Designing an antibody against a Leptospira DUF3630 protein

A lone methionine sits in a loop of the site considered here, on the DUF3630 family protein of Leptospira gomenensis. The binder was an antibody Fv, with chains VH and VL.

Target sequence: MQKYSWYRNEKGIYLCLSEYDSYDSFDEALDLIYKLLNCSFTEPIDAGYMKISDFNYEEEKLTLVFHEDLGCSIFGSFTQEETLKKIASLLPELKET

Starting antibody: VH: QVQLVQSGAEVKKPGASVKVSCKVSGYSLSDRNMHWVRQAPGKGLEWMGGFLAQFNVPIYAQKFQGRVTMTEDTSTDTAYMELSSLRSEDTAVYYCATSDFGIELLARFGPWGQGTLVTVSS VL: QSVVTQPPSVSAAPGQKVTISCSGSSSNIGKTDVSWYQQLPGTAPKLLIYDNNKRPSGIPDRFSGSKSGTSATLGITGLQTGDEADYYCGTRESGSFDWVFGGGTKLTVL

The predicted pose of the binder on its target:
Amino acid sequence: MQKYSWYRNEKGIYLCLSEYDSYDSFDEALDLIYKLLNCSFTEPIDAGYMKISDFNYEEEKLTLVFHEDLGCSIFGSFTQEETLKKIASLLPELKET
Amino acid sequence: QVQLVQSGAEVKKPGASVKVSCKVSGYSLSDRNMHWVRQAPGKGLEWMGGFLAQFNVPIYAQKFQGRVTMTEDTSTDTAYMELSSLRSEDTAVYYCATSDFGIELLARFGPWGQGTLVTVSS
Amino acid sequence: QSVVTQPPSVSAAPGQKVTISCSGSSSNIGKTDVSWYQQLPGTAPKLLIYDNNKRPSGIPDRFSGSKSGTSATLGITGLQTGDEADYYCGTRESGSFDWVFGGGTKLTVL
């Protein structure tokens, strides 16, 4: 089972976090990314079925999003694909113990 | 040039529903957020909700949750707001207004539609 | 009733300066940016100020905005009779998607 997957649409690129697929897992995903990348998040915006928070990594703004249809994902523009790939390469280091 | 043209005035009875349209030109409906704001006669502006273009989903103000539905038809570049279970206090001018694409930290509503008067009376 | 408050009316003579206040809380104006809207009689609102103090193209520099703590201020100098309108501040509640407008201020130019 993959720890992540990719989704693309006309708006950009989503790095989908396979293990974080519920509203309650958003804070866990946020903590994962904080620990992994040592970045700070904006105060989350929460509508219940959707929750978002922005963070900066290597001077690029990215967005952690939860949506009930997508689960938790990191969203970036098409110009940020290499940054997202770099983040994805770090995810296997957080395997189950 | 961006323009928002709304459907005409409506008179409704309590308990009915109304669906207001907002046709855009000068941009694709999918490129900007759309908000709905109402104004009761002699009163201030009240945000009802919006449609987030980035995620293609509606977000509703808590006051209207369960009574309002916001949809978009990109084939006709028309946004819709439907308010159900109408009451006399829902008598207002209903505006559509754009904001920039994405989740903005700014309140930057504009351009606005011309407004649609909805009168709810028995 | 709005959680963001404005004086219900202000007035001043042509050529004078007026300020309109917008008072909120740490959960809105204290954390999120403020915009201002002009609504001329019988028309839709128009954006005057965004991002606390920025003017969109076409808005003259006699309109200005500022923010301090949990309050924001719209300043209008060189008042003209055409400035007679209702003015609204708007902001977002932090931690939500909700937008909130002030109750509005009627400006009369005497």

All structures and effects on binding were computed, not measured. Numbering runs sequentially along each chain rather than following an antibody scheme. Each mutant was compared with its template, the best design up to that point.

The first mutant changed VH aspartate 100 to lysine in CDR-H3 and VL phenylalanine 97 to proline in CDR-L3. It was predicted to weaken binding. Neither it nor the starting antibody could be placed reliably on the target, so contacts offered no explanation.

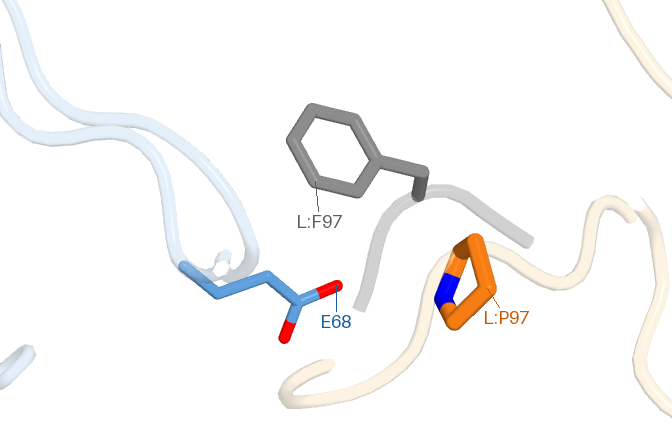
VL phenylalanine 97 to proline near target Glu68, with the old binder overlaid on the new pose (old side chain gray, new orange, target blue). In every panel, a dashed line is a polar contact in that particular model; the description keeps to bonds found in a majority of the models.

Swapping VH phenylalanine 55 to glycine in CDR-H2 and VL lysine 31 to glutamine in CDR-L1 was predicted to be harmful. An aromatic ring and a positive charge disappeared together, but the docking remained too uncertain to interpret either loss.

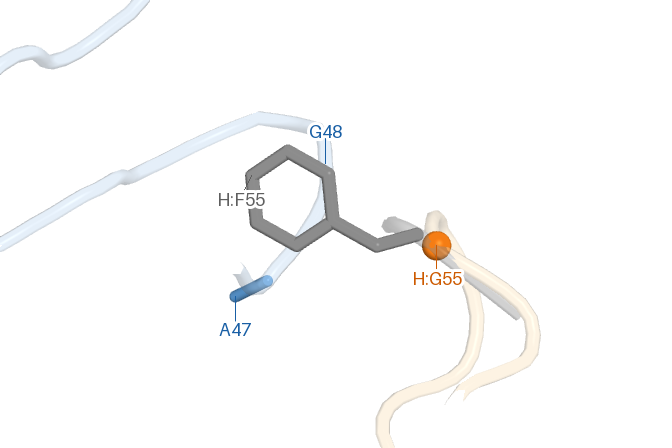
VH phenylalanine 55 to glycine, overlaid near target Ala47 and Gly48.

With VH asparagine 56 to aspartate, in CDR-H2, the modelled interaction got stronger. A defined pose emerged, although the new carboxylate lay near target Glu10, and neighboring like charges could not explain the gain. This mutant became the template.

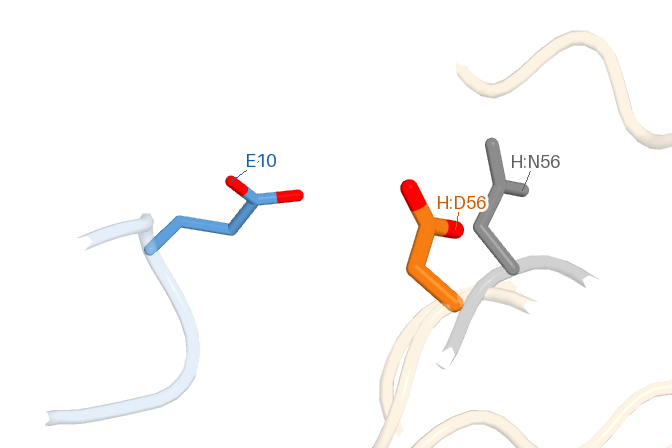
VH asparagine 56 to aspartate beside target Glu10.

Two CDR-L3 swaps, VL serine 94 to lysine and phenylalanine 97 to valine, were predicted to destabilize the complex greatly. The serine had grazed target Glu43, while the ring had rested against target Ile45, Ala47 and Ile52. No reliable pose remained. Valine may have been too small for that hydrophobic patch, though the lysine could also have contributed.

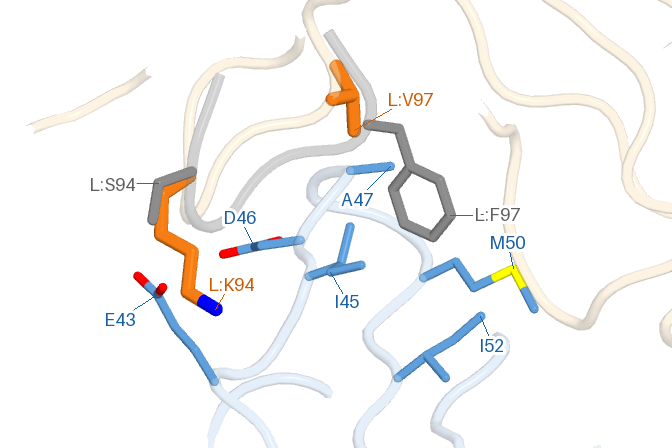
VL serine 94 to lysine and phenylalanine 97 to valine, overlaid on the earlier pose near target Glu43, Ile45, Ala47 and Ile52.

The next mutant combined VH leucine 52 to valine, VH isoleucine 59 to glutamate and VL glycine 95 to asparagine. The modelled interaction got far weaker, and the placement became uncertain. The leucine had only brushed target Ile52, but the isoleucine had covered target Ala47 and Tyr49, and the glycine had shared a backbone hydrogen bond with target Asp46. Charge on a nonpolar surface or a disturbed backbone could each have been costly.

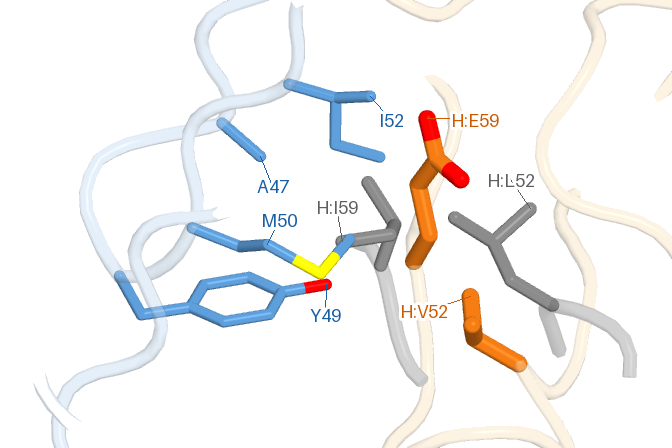
VH leucine 52 to valine and isoleucine 59 to glutamate with target Ala47, Tyr49, Met50 and Ile52.

Changing VH glutamine 54 to serine in CDR-H2 was predicted to weaken binding. Glutamine had lain against target Phe75. Serine was probably too short to reach that ring, though its pose was unresolved.

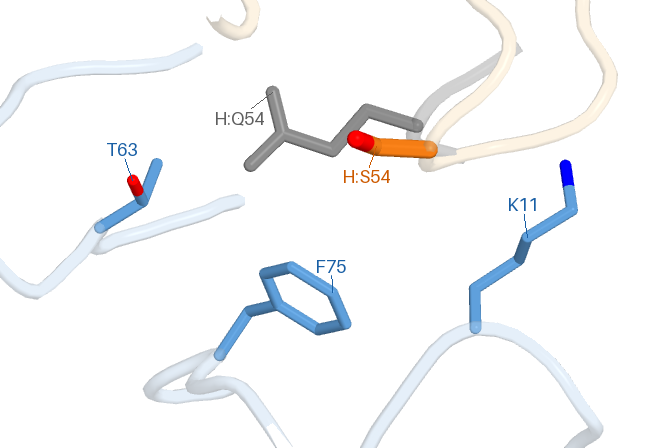
VH glutamine 54 to serine near target Lys11, Thr63 and Phe75.

Together, VH aspartate 56 to asparagine, VH proline 58 to leucine and VL phenylalanine 97 to tryptophan were predicted to be very harmful. They undid the earlier helpful swap, altered a residue whose backbone bonded to target Tyr49, and enlarged the ring on target Ile45, Ala47 and Ile52. The pose became unreliable, and no single swap could be blamed.

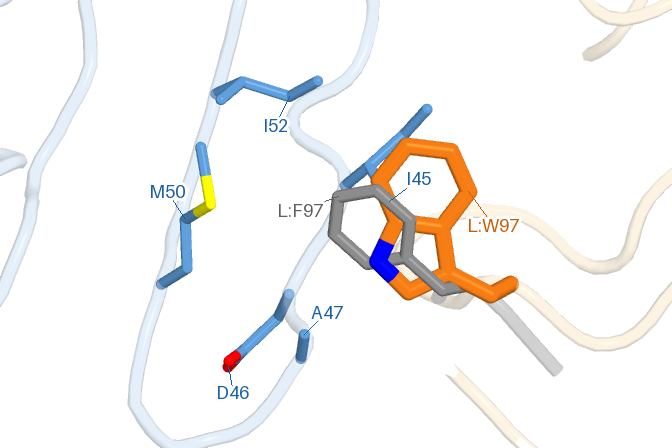
VL phenylalanine 97 to tryptophan beside target Ile45, Ala47 and Ile52.

On its own, VL glycine 95 to glutamate was predicted to weaken binding sharply. The backbone pairing with target Asp46 gave way to uncertain docking. This CDR-L3 position may need glycine's conformational freedom, which would also fit the mutant that carried asparagine here.

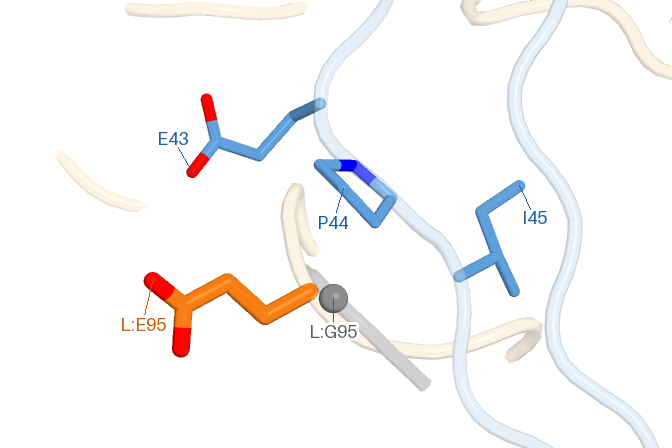
VL glycine 95 to glutamate near target Glu43, Pro44 and Ile45.

In CDR-H2, VH alanine 53 to serine plus proline 58 to alanine was predicted to stabilize the complex. The two positions kept their backbone hydrogen bonds to target Lys11 and Tyr49, respectively, so the contacts left the gain unexplained. Both swaps entered the template.

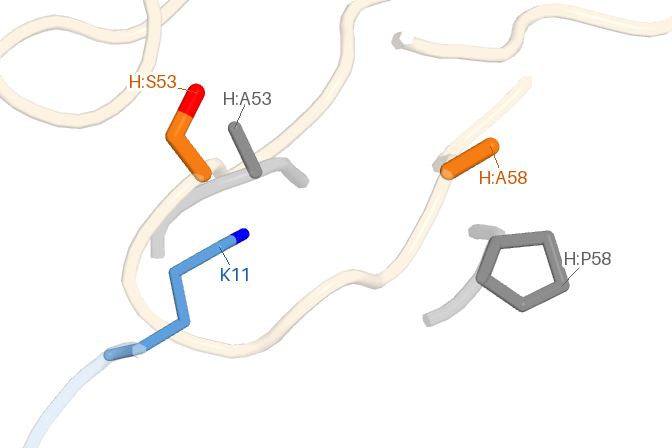
VH alanine 53 to serine and proline 58 to alanine, with target Lys11.

Swapping VL tryptophan 99 to isoleucine was predicted to be helpful, and it was kept. Neither side chain touched the target consistently, but nearby VL Phe97 picked up packing against target Ala47. Removing bulk may have let CDR-L3 settle more closely.

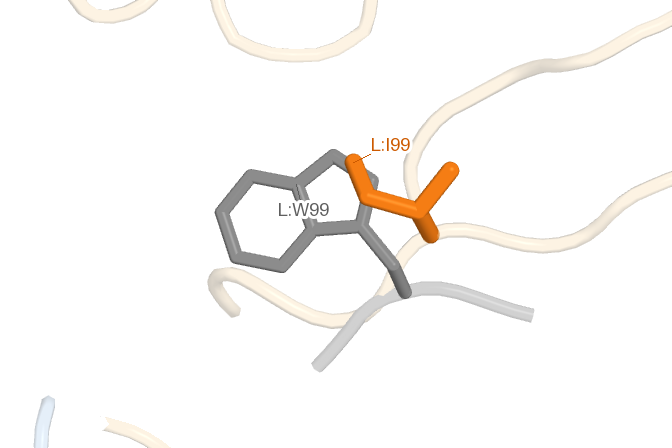
VL tryptophan 99 to isoleucine, with no target residue close enough to draw.

With VH glutamate 104 to serine, in CDR-H3, the modelled interaction got weaker. Glutamate had leaned on target Thr42, whereas serine made no lasting contact, presumably for lack of reach.

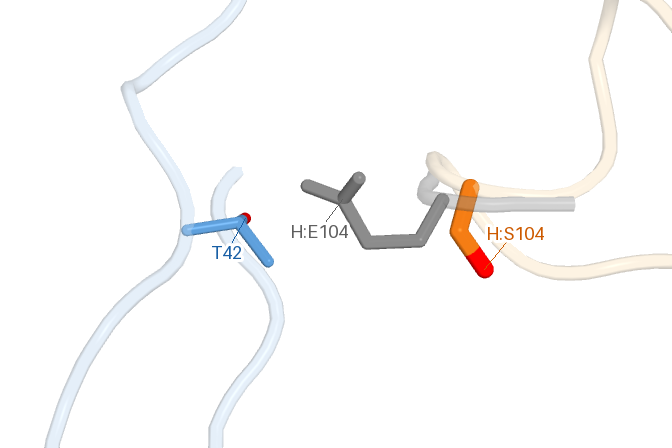
VH glutamate 104 to serine near target Thr42.

Changing VL arginine 92 to glutamine in CDR-L3 was predicted to destabilize the complex severely. Arginine had packed against target Ile45, which glutamine merely skimmed. VL Gly95 lost its bond to target Asp46, VL Phe97 left target Ile52, and VH Ile103 lost its packing with target Asp54. New hydrogen bonds to target Lys61 and Glu43 did not compensate, suggesting that the long arginine supported a wider arrangement.

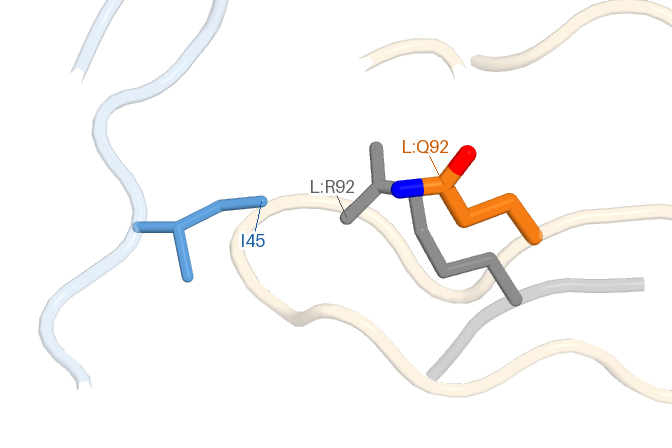
VL arginine 92 to glutamine beside target Ile45.

The swap of VH serine 53 to glutamate was predicted to be harmless but no help, so serine stayed. Glutamate preserved the backbone bond to target Lys11 and added a salt bridge to it. The cost of stripping water from the charges may have cancelled their attraction.

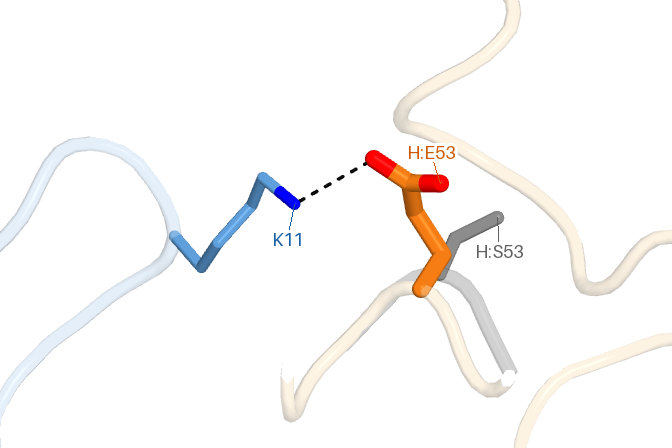
VH serine 53 to glutamate beside target Lys11.

For VH glutamate 104 to tyrosine, the modelled interaction got much weaker. Where glutamate had rested on target Thr42, tyrosine hydrogen-bonded to it and covered target Ile45 and Asp54. However, VH Ile103 lost its packing with target Ile45 and Ser53 and its backbone bond to Asp54. The ring apparently displaced a more valuable neighbor, even as VH Phe55 gained contact with target Tyr14.

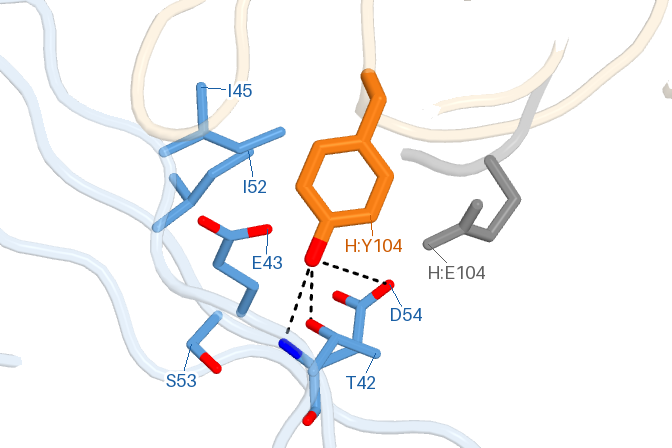
VH glutamate 104 to tyrosine, overlaid near target Thr42, Ile45, Ser53 and Asp54.

A mutant carrying VH glycine 110 to aspartate, VL threonine 32 to leucine and VL serine 96 to threonine was predicted to strengthen binding. The first two positions, in CDR-H3 and CDR-L1, had no persistent target contact before or after. The third went from grazing target Ile45 to grazing Asp46 too, which explained little. All three swaps were carried forward.

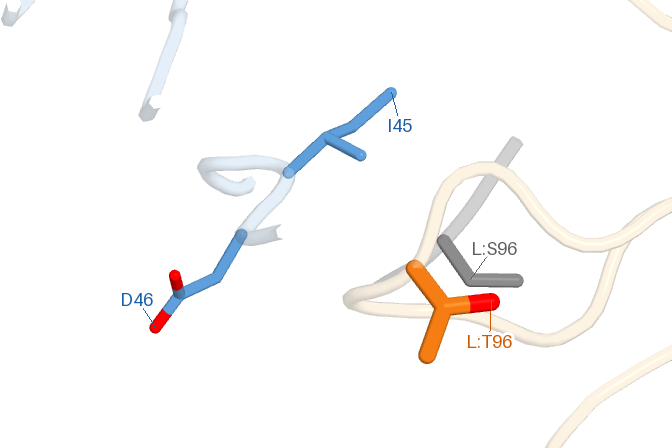
VL serine 96 to threonine near target Ile45 and Asp46.

Swapping VH leucine 105 to glutamate in CDR-H3 left predicted binding about the same, and it was not adopted. Leucine had made no regular contact, while glutamate formed a salt bridge with target Lys61. VH Glu104 moved away from target Asp54 and onto Thr42, but VH Ile59 lost target Ala47 and Tyr49, perhaps offsetting the gains.

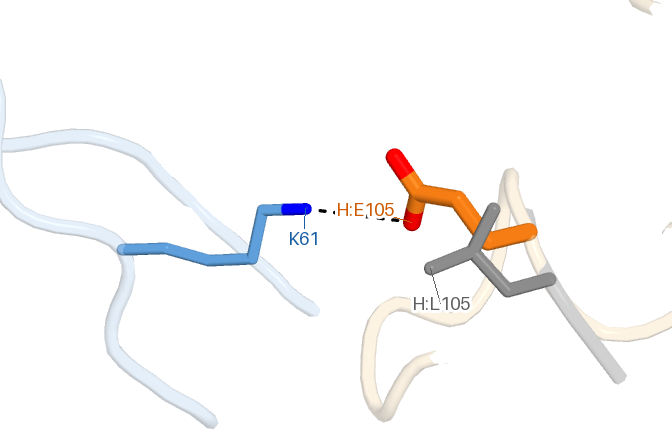
VH leucine 105 to glutamate beside target Lys61.

Changing VL phenylalanine 97 to leucine was predicted to be harmful. The ring had spanned target Ile45, Asp46, Ala47 and Ile52, whereas leucine scarcely reached Ile45. VH Ala58 and Ile59 also lost contact with target Tyr49. Hydrophobicity alone seemed insufficient without phenylalanine's size and shape.

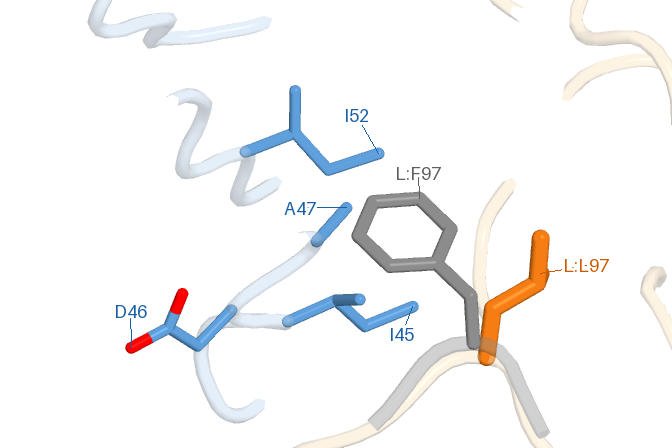
VL phenylalanine 97 to leucine with target Ile45, Asp46, Ala47 and Ile52.

The swap of VH alanine 58 to glutamine was predicted to destabilize the complex. The backbone bond to target Tyr49 vanished, VH Asp56 approached the like charge of target Glu10, and VL Phe97 lost target Asp46. Since proline and alanine had both supported that bond, a compact residue may suit this position.

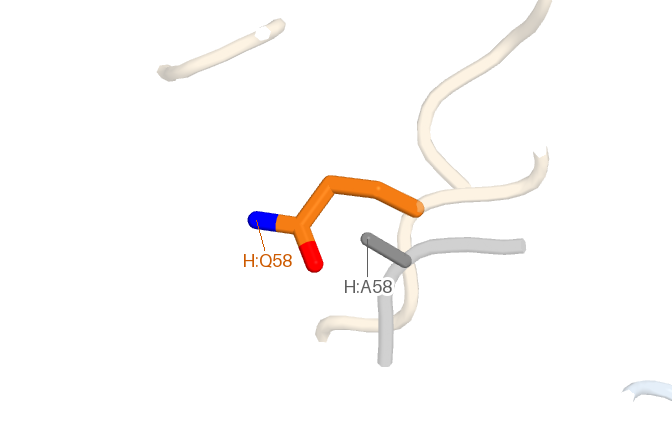
VH alanine 58 to glutamine, with no target residue within drawing range.

The best design overall carried Ser53, Asp56, Ala58 and Asp110 in VH, and Leu32, Thr96 and Ile99 in VL. Its modelled interaction was far stronger than the starting antibody's, although confidence in the interface was only moderate.

Final antibody: VH: QVQLVQSGAEVKKPGASVKVSCKVSGYSLSDRNMHWVRQAPGKGLEWMGGFLSQFDVAIYAQKFQGRVTMTEDTSTDTAYMELSSLRSEDTAVYYCATSDFGIELLARFDPWGQGTLVTVSS VL: QSVVTQPPSVSAAPGQKVTISCSGSSSNIGKLDVSWYQQLPGTAPKLLIYDNNKRPSGIPDRFSGSKSGTSATLGITGLQTGDEADYYCGTRESGTFDIVFGGGTKLTVL

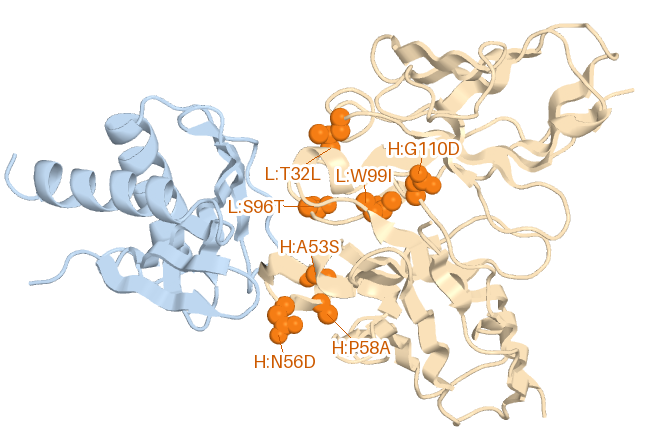
The final complex, with the target pale blue, the antibody pale orange and the changed side chains as orange spheres.

Overall, the predictions favored hydrophobic cover supported by backbone hydrogen bonds. VH Phe55 lay against target Tyr14, Met50, Ile52, Thr63, Val65 and Phe75, with VH Val57 and Ile59 also meeting the methionine. VL Phe97 and VH Ile103 shared target Ile45 and Ile52. Long side chains were preferred at VL Arg92 and VH Gln54, reaching target Ile45 and Phe75, respectively. Small residues suited the backbone bonds from VL Gly95 to target Asp46 and from VH Ala58 to target Tyr49.

Aspartate was favored at VH position 56, which finally paired with target Lys11. Salt bridges also joined VH Glu104 to target Lys61 and VL Lys31 to target Glu43, but those tried at VH positions 53 and 105 brought no predicted benefit. The models argued against shortening the packing side chains, replacing VL Phe97, enlarging VL Gly95 or VH Ala58, and placing a bulky ring beside VH Ile103.